# Side-chain changes in a minibinder against a Tir chaperone family protein

The target is a Tir chaperone family protein from Gammaproteobacteria.

Target sequence: MEWSIVKAYQQTVSEWLSLAGEQQGVALSLGSDGHCCVPFGQDGECLIEVPDNDELQACYLYIPLLRLPDDAASQLQLTRSALELNMFGLVTGGSQISLDSRSNHLVLTFSSLIEMLDSTLFMQTLGEFLDLGVTLQAQLQSVLAQQKSPSQPSPLSGVIIPC

Starting binder sequence: SKALAARRLLNKAFNQMATIIGKDDEEAKRELKAFLKKAQSLTAEQIAEEGIKLFEEIKERFKGNPEKFAAMQATIEGFKTSTKKLLQ

Predicted complex (target, then binder):
Amino acid sequence: MEWSIVKAYQQTVSEWLSLAGEQQGVALSLGSDGHCCVPFGQDGECLIEVPDNDELQACYLYIPLLRLPDDAASQLQLTRSALELNMFGLVTGGSQISLDSRSNHLVLTFSSLIEMLDSTLFMQTLGEFLDLGVTLQAQLQSVLAQQKSPSQPSPLSGVIIPC
Amino acid sequence: SKALAARRLLNKAFNQMATIIGKDDEEAKRELKAFLKKAQSLTAEQIAEEGIKLFEEIKERFKGNPEKFAAMQATIEGFKTSTKKLLQ
């Protein structure tokens, strides 16, 4: 009796993750749920998902970019910026910035048919996706910082030099 | 870099083309995959020029299927537009 069946395409991606992990000195594989969390940078995390779906055998990549702040003005500016970044794919390419309303995050997403990948393309795709994630995290943080500290002249005439 | 941005645009077009091809031409999908690997060593200009050439060649194999041909043409026009803006 079998309690867990791993589909061939899930096992294939898990093997690609194992190879990527060896290059970084970590053990990576898909869990029984078809997920893997890949750390990157200091605090970054990329979720890799291969659903059990014989009719659409795809690999999905997700990076949380930014938790939306509670105030409506900042949310509007950040979501507007995300839509502008998505335009024409000039920045995001085959990826896209989406809203995960359950976690209230802007999330970078990518998907590809597994048949269009192999170990080399998977590792290249993952590396490029992680690099884009870092870039977009920084850009959205900059937008958020600008909103909290609106661009005002900071006149030095208002600063008294102690004598 | 421009080369990295061009590879990202290429990935988008590849997934669209592979979806349109479906099961009708496995060799075309292998050609797409080989080009995606080659693109790792190409400049942004080469990715745009060679990518367009490959997509047009694949589209011509589908001239007997007007629906897929039109979808491929739309994909190619999107790729041309995005790479033209990237290379300006």
């Amino acid at each position: 009796m079998e309690w867990s069946i791993v589909k061939a395409y899930q096992q294939t991606v898990s093997e690609w993750l194992s190879l990527a992990g060896e290059q970084q000195g970590v053990a990576l594989s898909l869990g029984s749920d078809g997920h893997c969390c890949v750390p990157f940078g200091q605090d970054g995390e990329c979720l890799i998902e291969v659903p059990d779906n014989d009719e659409l055998q795809a690999c999905y990549l997700y990076i949380p970019l930014l938790r939306l702040p509670d105030d409506a003005a900042s949310q509007l500016q950040l979501t507007r910026s995300a839509l502008e970044l998505n335009m024409f794919g000039l920045v995001t390419g085959g990826s896209q910035i989406s809203l995960d309303s359950r976690s209230n995050h802007l999330v970078l997403t990518f998907s590809s048919l597994i048949e269009m990948l192999d170990s080399t393309l998977f590792m290249q795709t993952l590396g490029e996706f992680l690099d884009l994630g870092v870039t977009l995290q920084a850009q959205l943080q900059s937008v958020l910082a600008q909103q909290k500290s609106p661009s005002q002249p900071s006149p030095l005439s208002g600063v008294i030099i102690p004598c | 870099s421009k080369a990295l941005a061009a590879r990202r645009l290429l990935n988008k077009a590849f997934n669209q083309m592979a979806t349109i091809i479906g099961k009708d031409d496995e060799e075309a999908k292998r050609e797409l995959k080989a080009f995606l690997k080659k693109a790792q060593s190409l400049t942004a200009e080469q990715i745009a020029e060679e990518g367009i050439k490959l997509f047009e060649e694949i589209k011509e194999r589908f001239k007997g299927n007007p629906e897929k041909f039109a979808a491929m043409q739309a994909t190619i026009e999107g790729f041309k537009t995005s790479t033209k803006k990237l290379l300006q």

All structures and outcomes here are computed rather than measured, so real binding may differ.

1. The first mutant makes two changes in helix 1 of the starting binder, L4Y and N15L. Leu4 rests against target Glu128, while Asn15 lies against target Ser112 and hydrogen-bonds to it. Predicted affinity is far lower, and the starting design remains the current lead. The mutant has no reliable modelled placement, so its contacts cannot be read. Leucine cannot make asparagine's side-chain hydrogen bond, a plausible cost, though Tyr4 may also contribute.

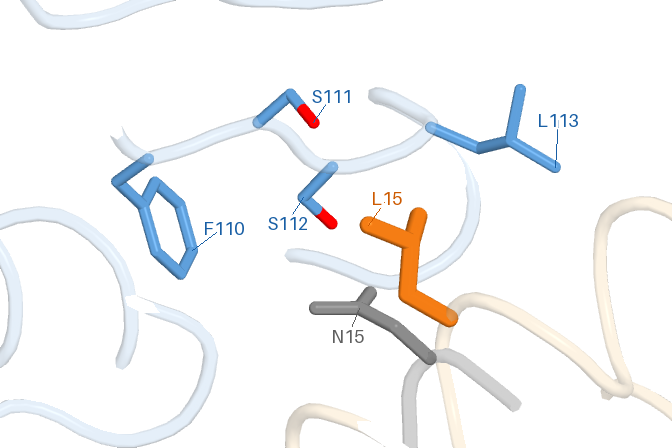
N15L is shown near target Phe110, Ser111, Ser112 and Leu113, with the old side chain gray, the new one orange and target residues blue. In every panel, a dashed line is a polar contact in that particular model; the discussion ignores those that don't recur across predictions.

2. A5I and F14V also lie in helix 1. Ala5 only grazes target Leu90, and Phe14 has no consistent contact with the target. Predicted affinity is far higher, making this mutant the current lead. Ile5 now packs against target Leu90 and Val14 against target Met116, while binder Asn15 and Lys33 gain hydrogen bonds to the target backbone at Leu113 and Glu115, respectively. A few packing contacts are lost elsewhere. Better-fitting hydrophobic side chains probably help seat the helix, but neither change can be credited alone.

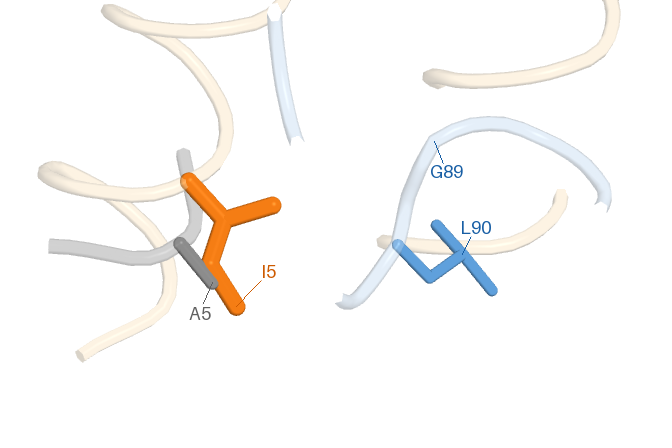
A5I is shown beside target Gly89 and Leu90.

3. L4K and V14A replace the leucine lying against target Glu128 and the valine against target Met116. Predicted affinity is about the same, and neither change is kept. Lys4 touches Glu128 without forming a salt bridge, and Ala14 hardly reaches Met116. This suggests that the valine's contact is dispensable, unless the lysine offsets its loss.

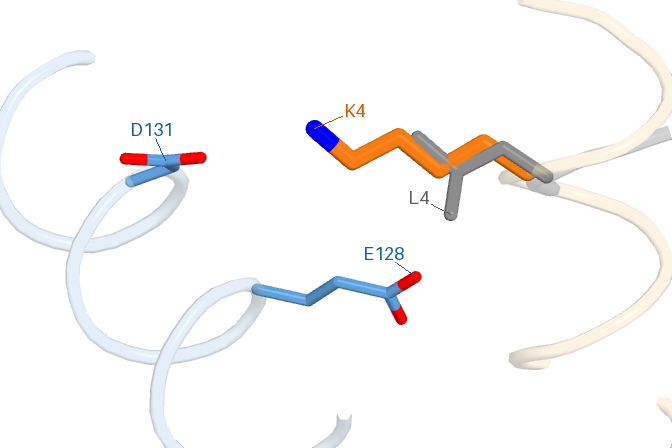
L4K is shown with target Glu128 and Asp131.

4. N11L changes a helix 1 asparagine that sits against target Phe110. The mutant has higher predicted affinity and becomes the current lead. Leu11 meets the same strand residue, so the gain likely comes from chemistry: a nonpolar side chain suits an aromatic ring and avoids the cost of stripping water from an amide.

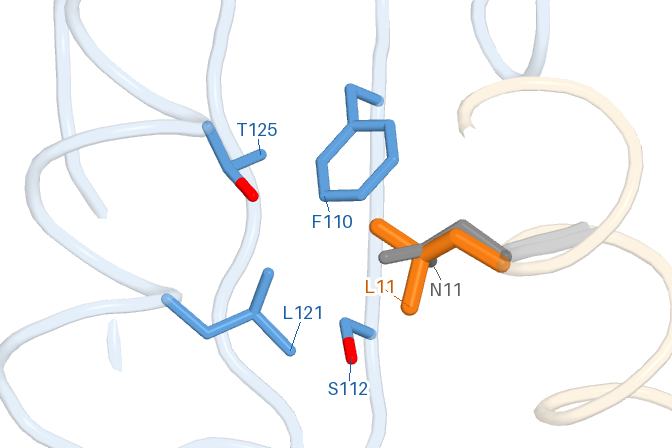
N11L is shown among target Phe110, Ser112, Leu121 and Thr125.

5. This mutant pairs L4F with K29D. Leu4 contacts target Glu128, and Lys29, in helix 2, forms a salt bridge with target Glu115. Predicted affinity comes out lower, so the current lead stays. Phe4 still touches Glu128. Asp29 reaches target Met116 but puts a negative charge beside Glu115, and binder Lys33 loses its hydrogen bond to the backbone of target Leu117. Trading attraction for repulsion is a likely cause, although L4F is not ruled out.

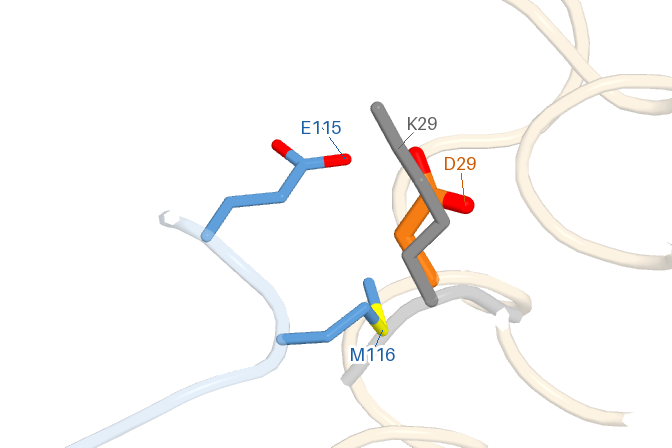
K29D is shown next to target Glu115 and Met116.

6. K29Y comes together with K85R. Lys29 pairs with target Glu115, while Lys85, in helix 4, leans on target Phe88. The result is lower predicted affinity, and both changes are dropped. Tyr29 lies against target Glu115 and Met116, and Arg85 reaches target Leu90 as well as Phe88. However, the salt bridge is gone, as are the hydrogen bonds from binder Lys33 to the target backbone. The added packing may not repay those polar losses.

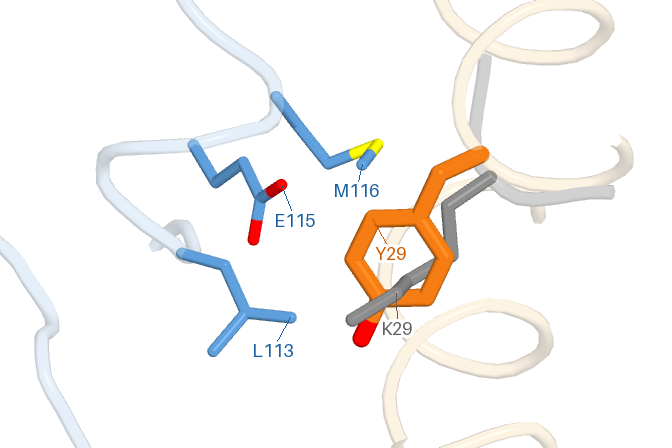
K29Y is shown with target Leu113, Glu115 and Met116.

7. T19I and S82A each replace a hydroxyl-bearing side chain. Thr19, in helix 1, brushes target Leu113, and Ser82, in helix 4, hydrogen-bonds to the backbone of target Phe88. Predicted affinity is essentially unchanged, leaving the current lead in place. Ile19 settles against Leu113, while Ala82 loses the hydrogen bond and only skims target Phe88 and Leu90. A gain and a loss may cancel, or both may matter little.

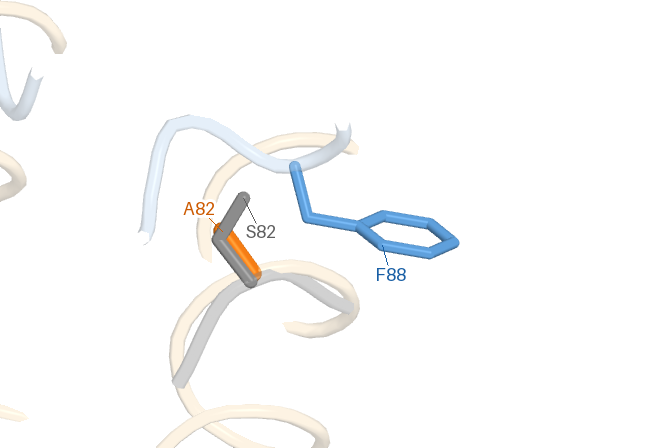
S82A is shown beside target Phe88.

8. The next changes are L36N in helix 2 and L86F in helix 4. Leu36 packs against target Met116 and Leu121, whereas Leu86 scarcely meets target Leu90. Predicted affinity is lower, and the mutant is set aside. Asn36 keeps only faint contact with its partners, and Phe86 engages Leu90 no better than leucine does. Placing an amide on a hydrophobic patch is the likelier cost, apparently outweighing some new packing along helix 1.

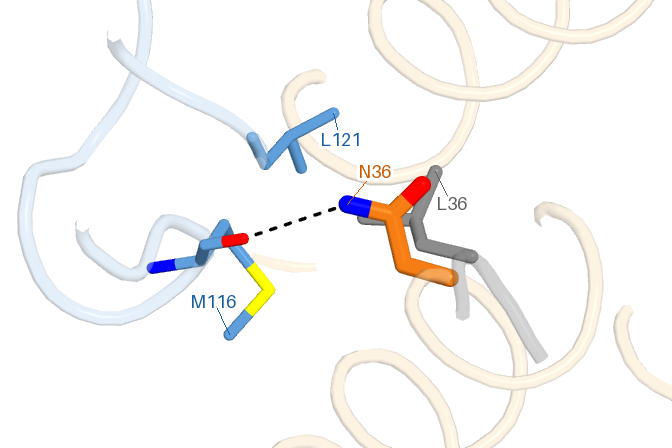
L36N is shown with target Met116 and Leu121.

9. K29H alone replaces the lysine that forms the salt bridge with target Glu115. Predicted affinity hardly moves, and the current lead keeps lysine. His29 hydrogen-bonds to Glu115 and touches target Met116, around which other binder contacts rearrange. A hydrogen bond thus seems able to stand in for the salt bridge, and neither aspartate nor tyrosine makes one here.

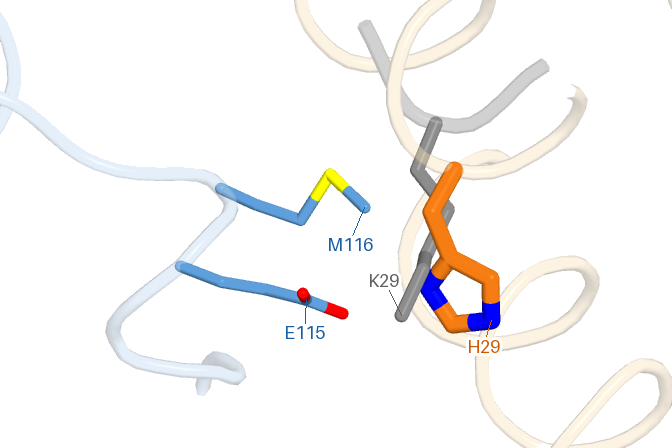
K29H is shown near target Glu115 and Met116.

10. I5V and K12R alter helix 1. In the current lead, Ile5 only lightly touches target Gly89 and Leu90, and Lys12 rests on target Gly94. With predicted affinity about level, neither change is carried forward. Val5 packs against Leu90, and Arg12 keeps the Gly94 contact while hydrogen-bonding to the backbone of target Gly93. Both changes preserve side-chain character, and the new bond may do little more than replace one to water.

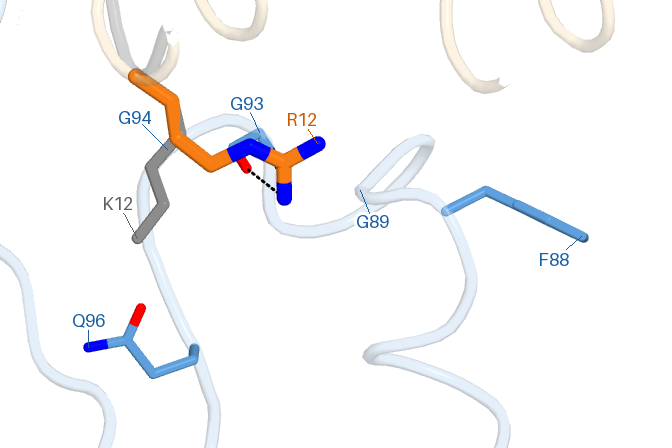
K12R is shown with target Phe88, Gly89, Gly93, Gly94 and Gln96.

11. N15V changes the asparagine that hydrogen-bonds to target Ser112 and the backbone of target Leu113. Predicted affinity is lower, so Asn15 stays. Val15 still touches Ser112, but its side chain cannot form hydrogen bonds. Because the change stands alone, it is good evidence that this part of the target strand prefers a polar partner, consistent with the earlier mutant containing N15L.

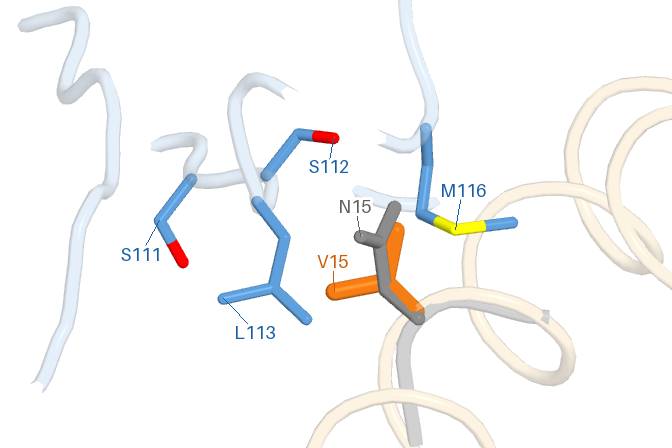
N15V is shown alongside target Ser111, Ser112, Leu113 and Met116.

12. V14I is combined with K33Y. Val14 contacts target Met116, while Lys33, in helix 2, lies along target Glu115 and Met116 and hydrogen-bonds to the target backbone at Glu115 and Leu117. This mutant has far lower predicted affinity and is not kept. Its position on the target is too uncertain to assign contacts. Tyrosine probably cannot reproduce the way lysine's flexible, charged tip engages backbone carbonyls, though extra bulk at position 14 could also interfere.

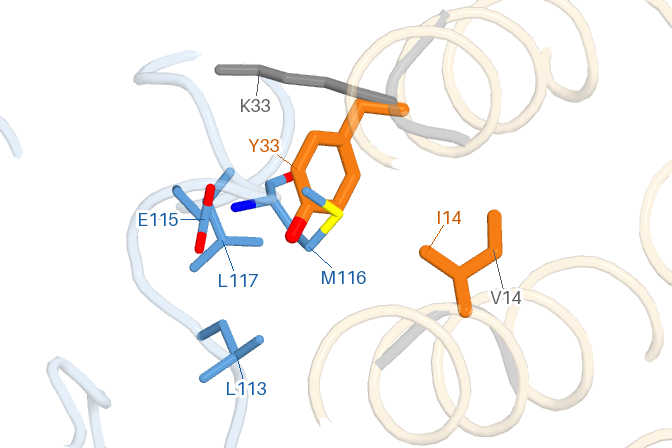
K33Y and V14I are shown near target Leu113, Glu115, Met116 and Leu117, with the mutant overlaid on the current lead's pose.

13. L9M and N15D both fall in helix 1. Leu9 sits against target Gly89, and Asn15 bonds to target Ser112 and the Leu113 backbone. Lower predicted affinity leaves the current lead as it is. Asp15 retains the hydrogen bonds, but Met9 only skims target Phe88, Gly89 and Gly94, and the salt bridge to target Glu128 passes from binder Arg8 to Arg7. Looser packing at position 9 or partial burial of a charge at position 15 could be responsible.

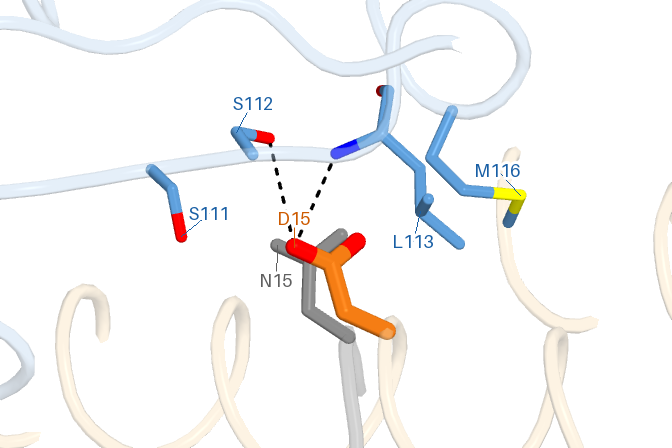
N15D is shown with target Ser111, Ser112, Leu113 and Met116.

14. R8G and L11M are close together on helix 1. Arg8 touches target Gly93 and forms a salt bridge with target Glu128, while Leu11 rests on target Phe110. Predicted affinity is higher, and this mutant takes over as the current lead. Gly8 makes a backbone-to-backbone hydrogen bond with target Gly94, and Met11 keeps the Phe110 contact. Binder Arg7 picks up the salt bridge, and binder Leu9 and Lys33 gain packing against target Gly93 and Leu117, respectively. Glycine may let the helix approach the loop, and flexible methionine may fit the ring better, but their effects are not separated.

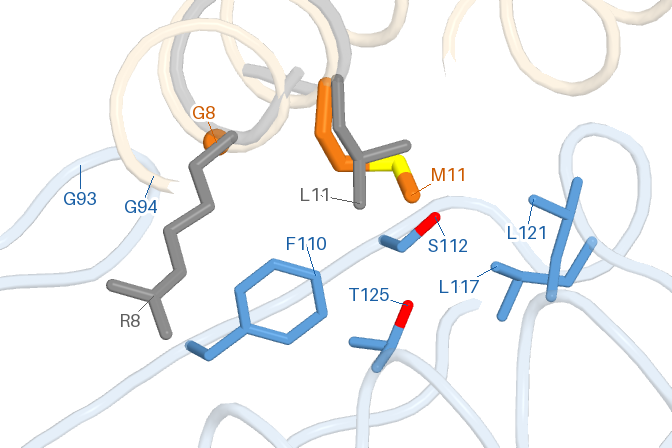
R8G and L11M are shown among target Gly93, Gly94, Phe110, Ser112, Leu117, Leu121 and Thr125.

15. M11T and K85W replace the methionine against target Phe110 and the lysine against target Phe88 and Leu90. The pair gives lower predicted affinity and is dropped. Thr11 and Trp85 keep the same partners, so the contacts alone do not explain the result. A shorter, more polar threonine may cover Phe110 less well, in line with the comparison of asparagine and leucine there.

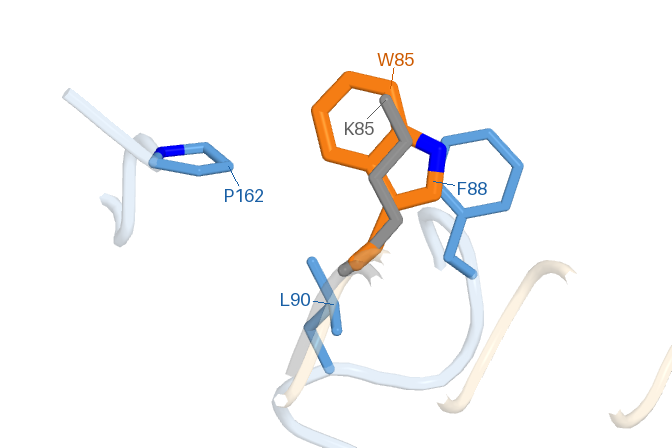
K85W is shown with target Phe88, Leu90 and Pro162.

16. I5W changes the isoleucine that now packs against target Leu90 and Val91. Predicted affinity is lower, and Ile5 is retained. Trp5 spreads over target Val91, Thr92 and Gly93 but leaves Leu90, and binder Lys33 stops packing against target Leu117. The indole seems too large for the spot that isoleucine or valine can occupy.

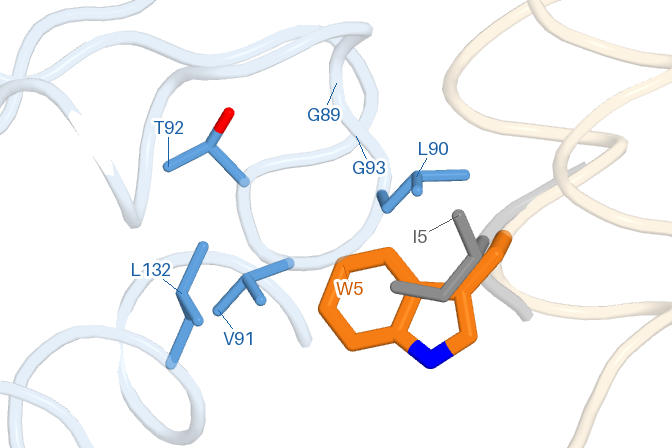
I5W is shown near target Gly89, Leu90, Val91, Thr92, Gly93 and Leu132.

17. M11L is paired with T81R. Met11 contacts target Phe110, and Thr81, in helix 4, contacts target Phe88. Predicted affinity is lower than that of the current lead, which stands. Leu11 still meets Phe110, but Arg81 finds no stable partner, and the packing of binder Lys33 against target Leu117 is lost. The cost could come from giving up Thr81's contact, from returning to leucine, or from both.

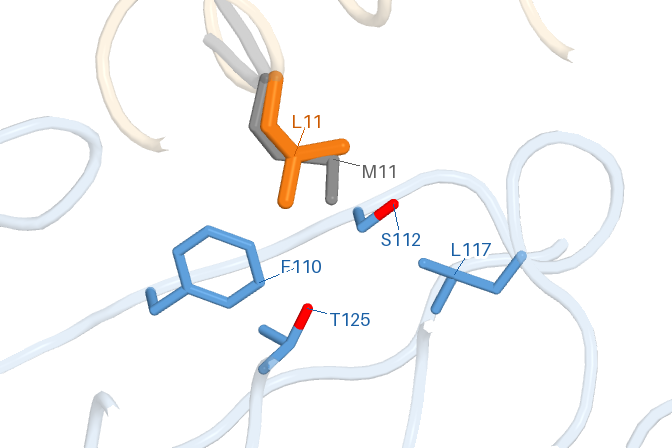
M11L is shown with target Phe110, Ser112, Leu117 and Thr125.

The best design overall is mutant 14. It carries A5I, R8G, N11M and F14V relative to the start, with far higher predicted affinity and a confidently modelled interface.

Final binder sequence: SKALIARGLLMKAVNQMATIIGKDDEEAKRELKAFLKKAQSLTAEQIAEEGIKLFEEIKERFKGNPEKFAAMQATIEGFKTSTKKLLQ

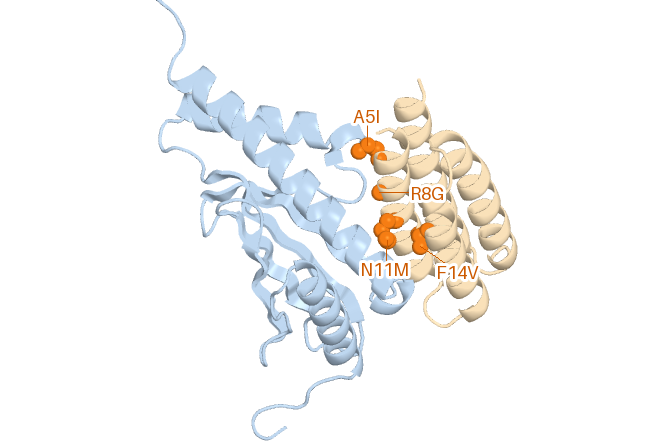
The whole final complex is shown with the target pale blue, the binder pale orange and the side chains that differ from the start as orange spheres.

Against this target, the predictions favor moderately sized hydrophobic side chains along binder helix 1: isoleucine or valine at position 5 for target Leu90, leucine at 9 for the loop around target Gly89, methionine or leucine at 11 for target Phe110, and a small residue at 14 near target Met116. Glycine at 8, tested only together with Met11, appears to suit the target backbone at Gly94. At position 15, they favor asparagine, a neutral hydrogen-bond partner for target Ser112 and Leu113.

On helix 2, the favored pattern is lysine or histidine at 29 for target Glu115, lysine at 33 for the nearby target backbone, and a hydrophobic residue at 36. Binder Lys37 and Gln40 pair with target Asp118 and Gln124, though neither is varied here. On helix 4, Thr81, Ser82, Lys85 and Leu86 cover target Phe88 and Leu90.

Single changes argue against tryptophan at binder position 5 and valine at 15. With less certainty, paired changes also argue against threonine at 11, leucine or aspartate at 15, aspartate or tyrosine at 29, tyrosine at 33, asparagine at 36, and larger side chains at 81 or 85.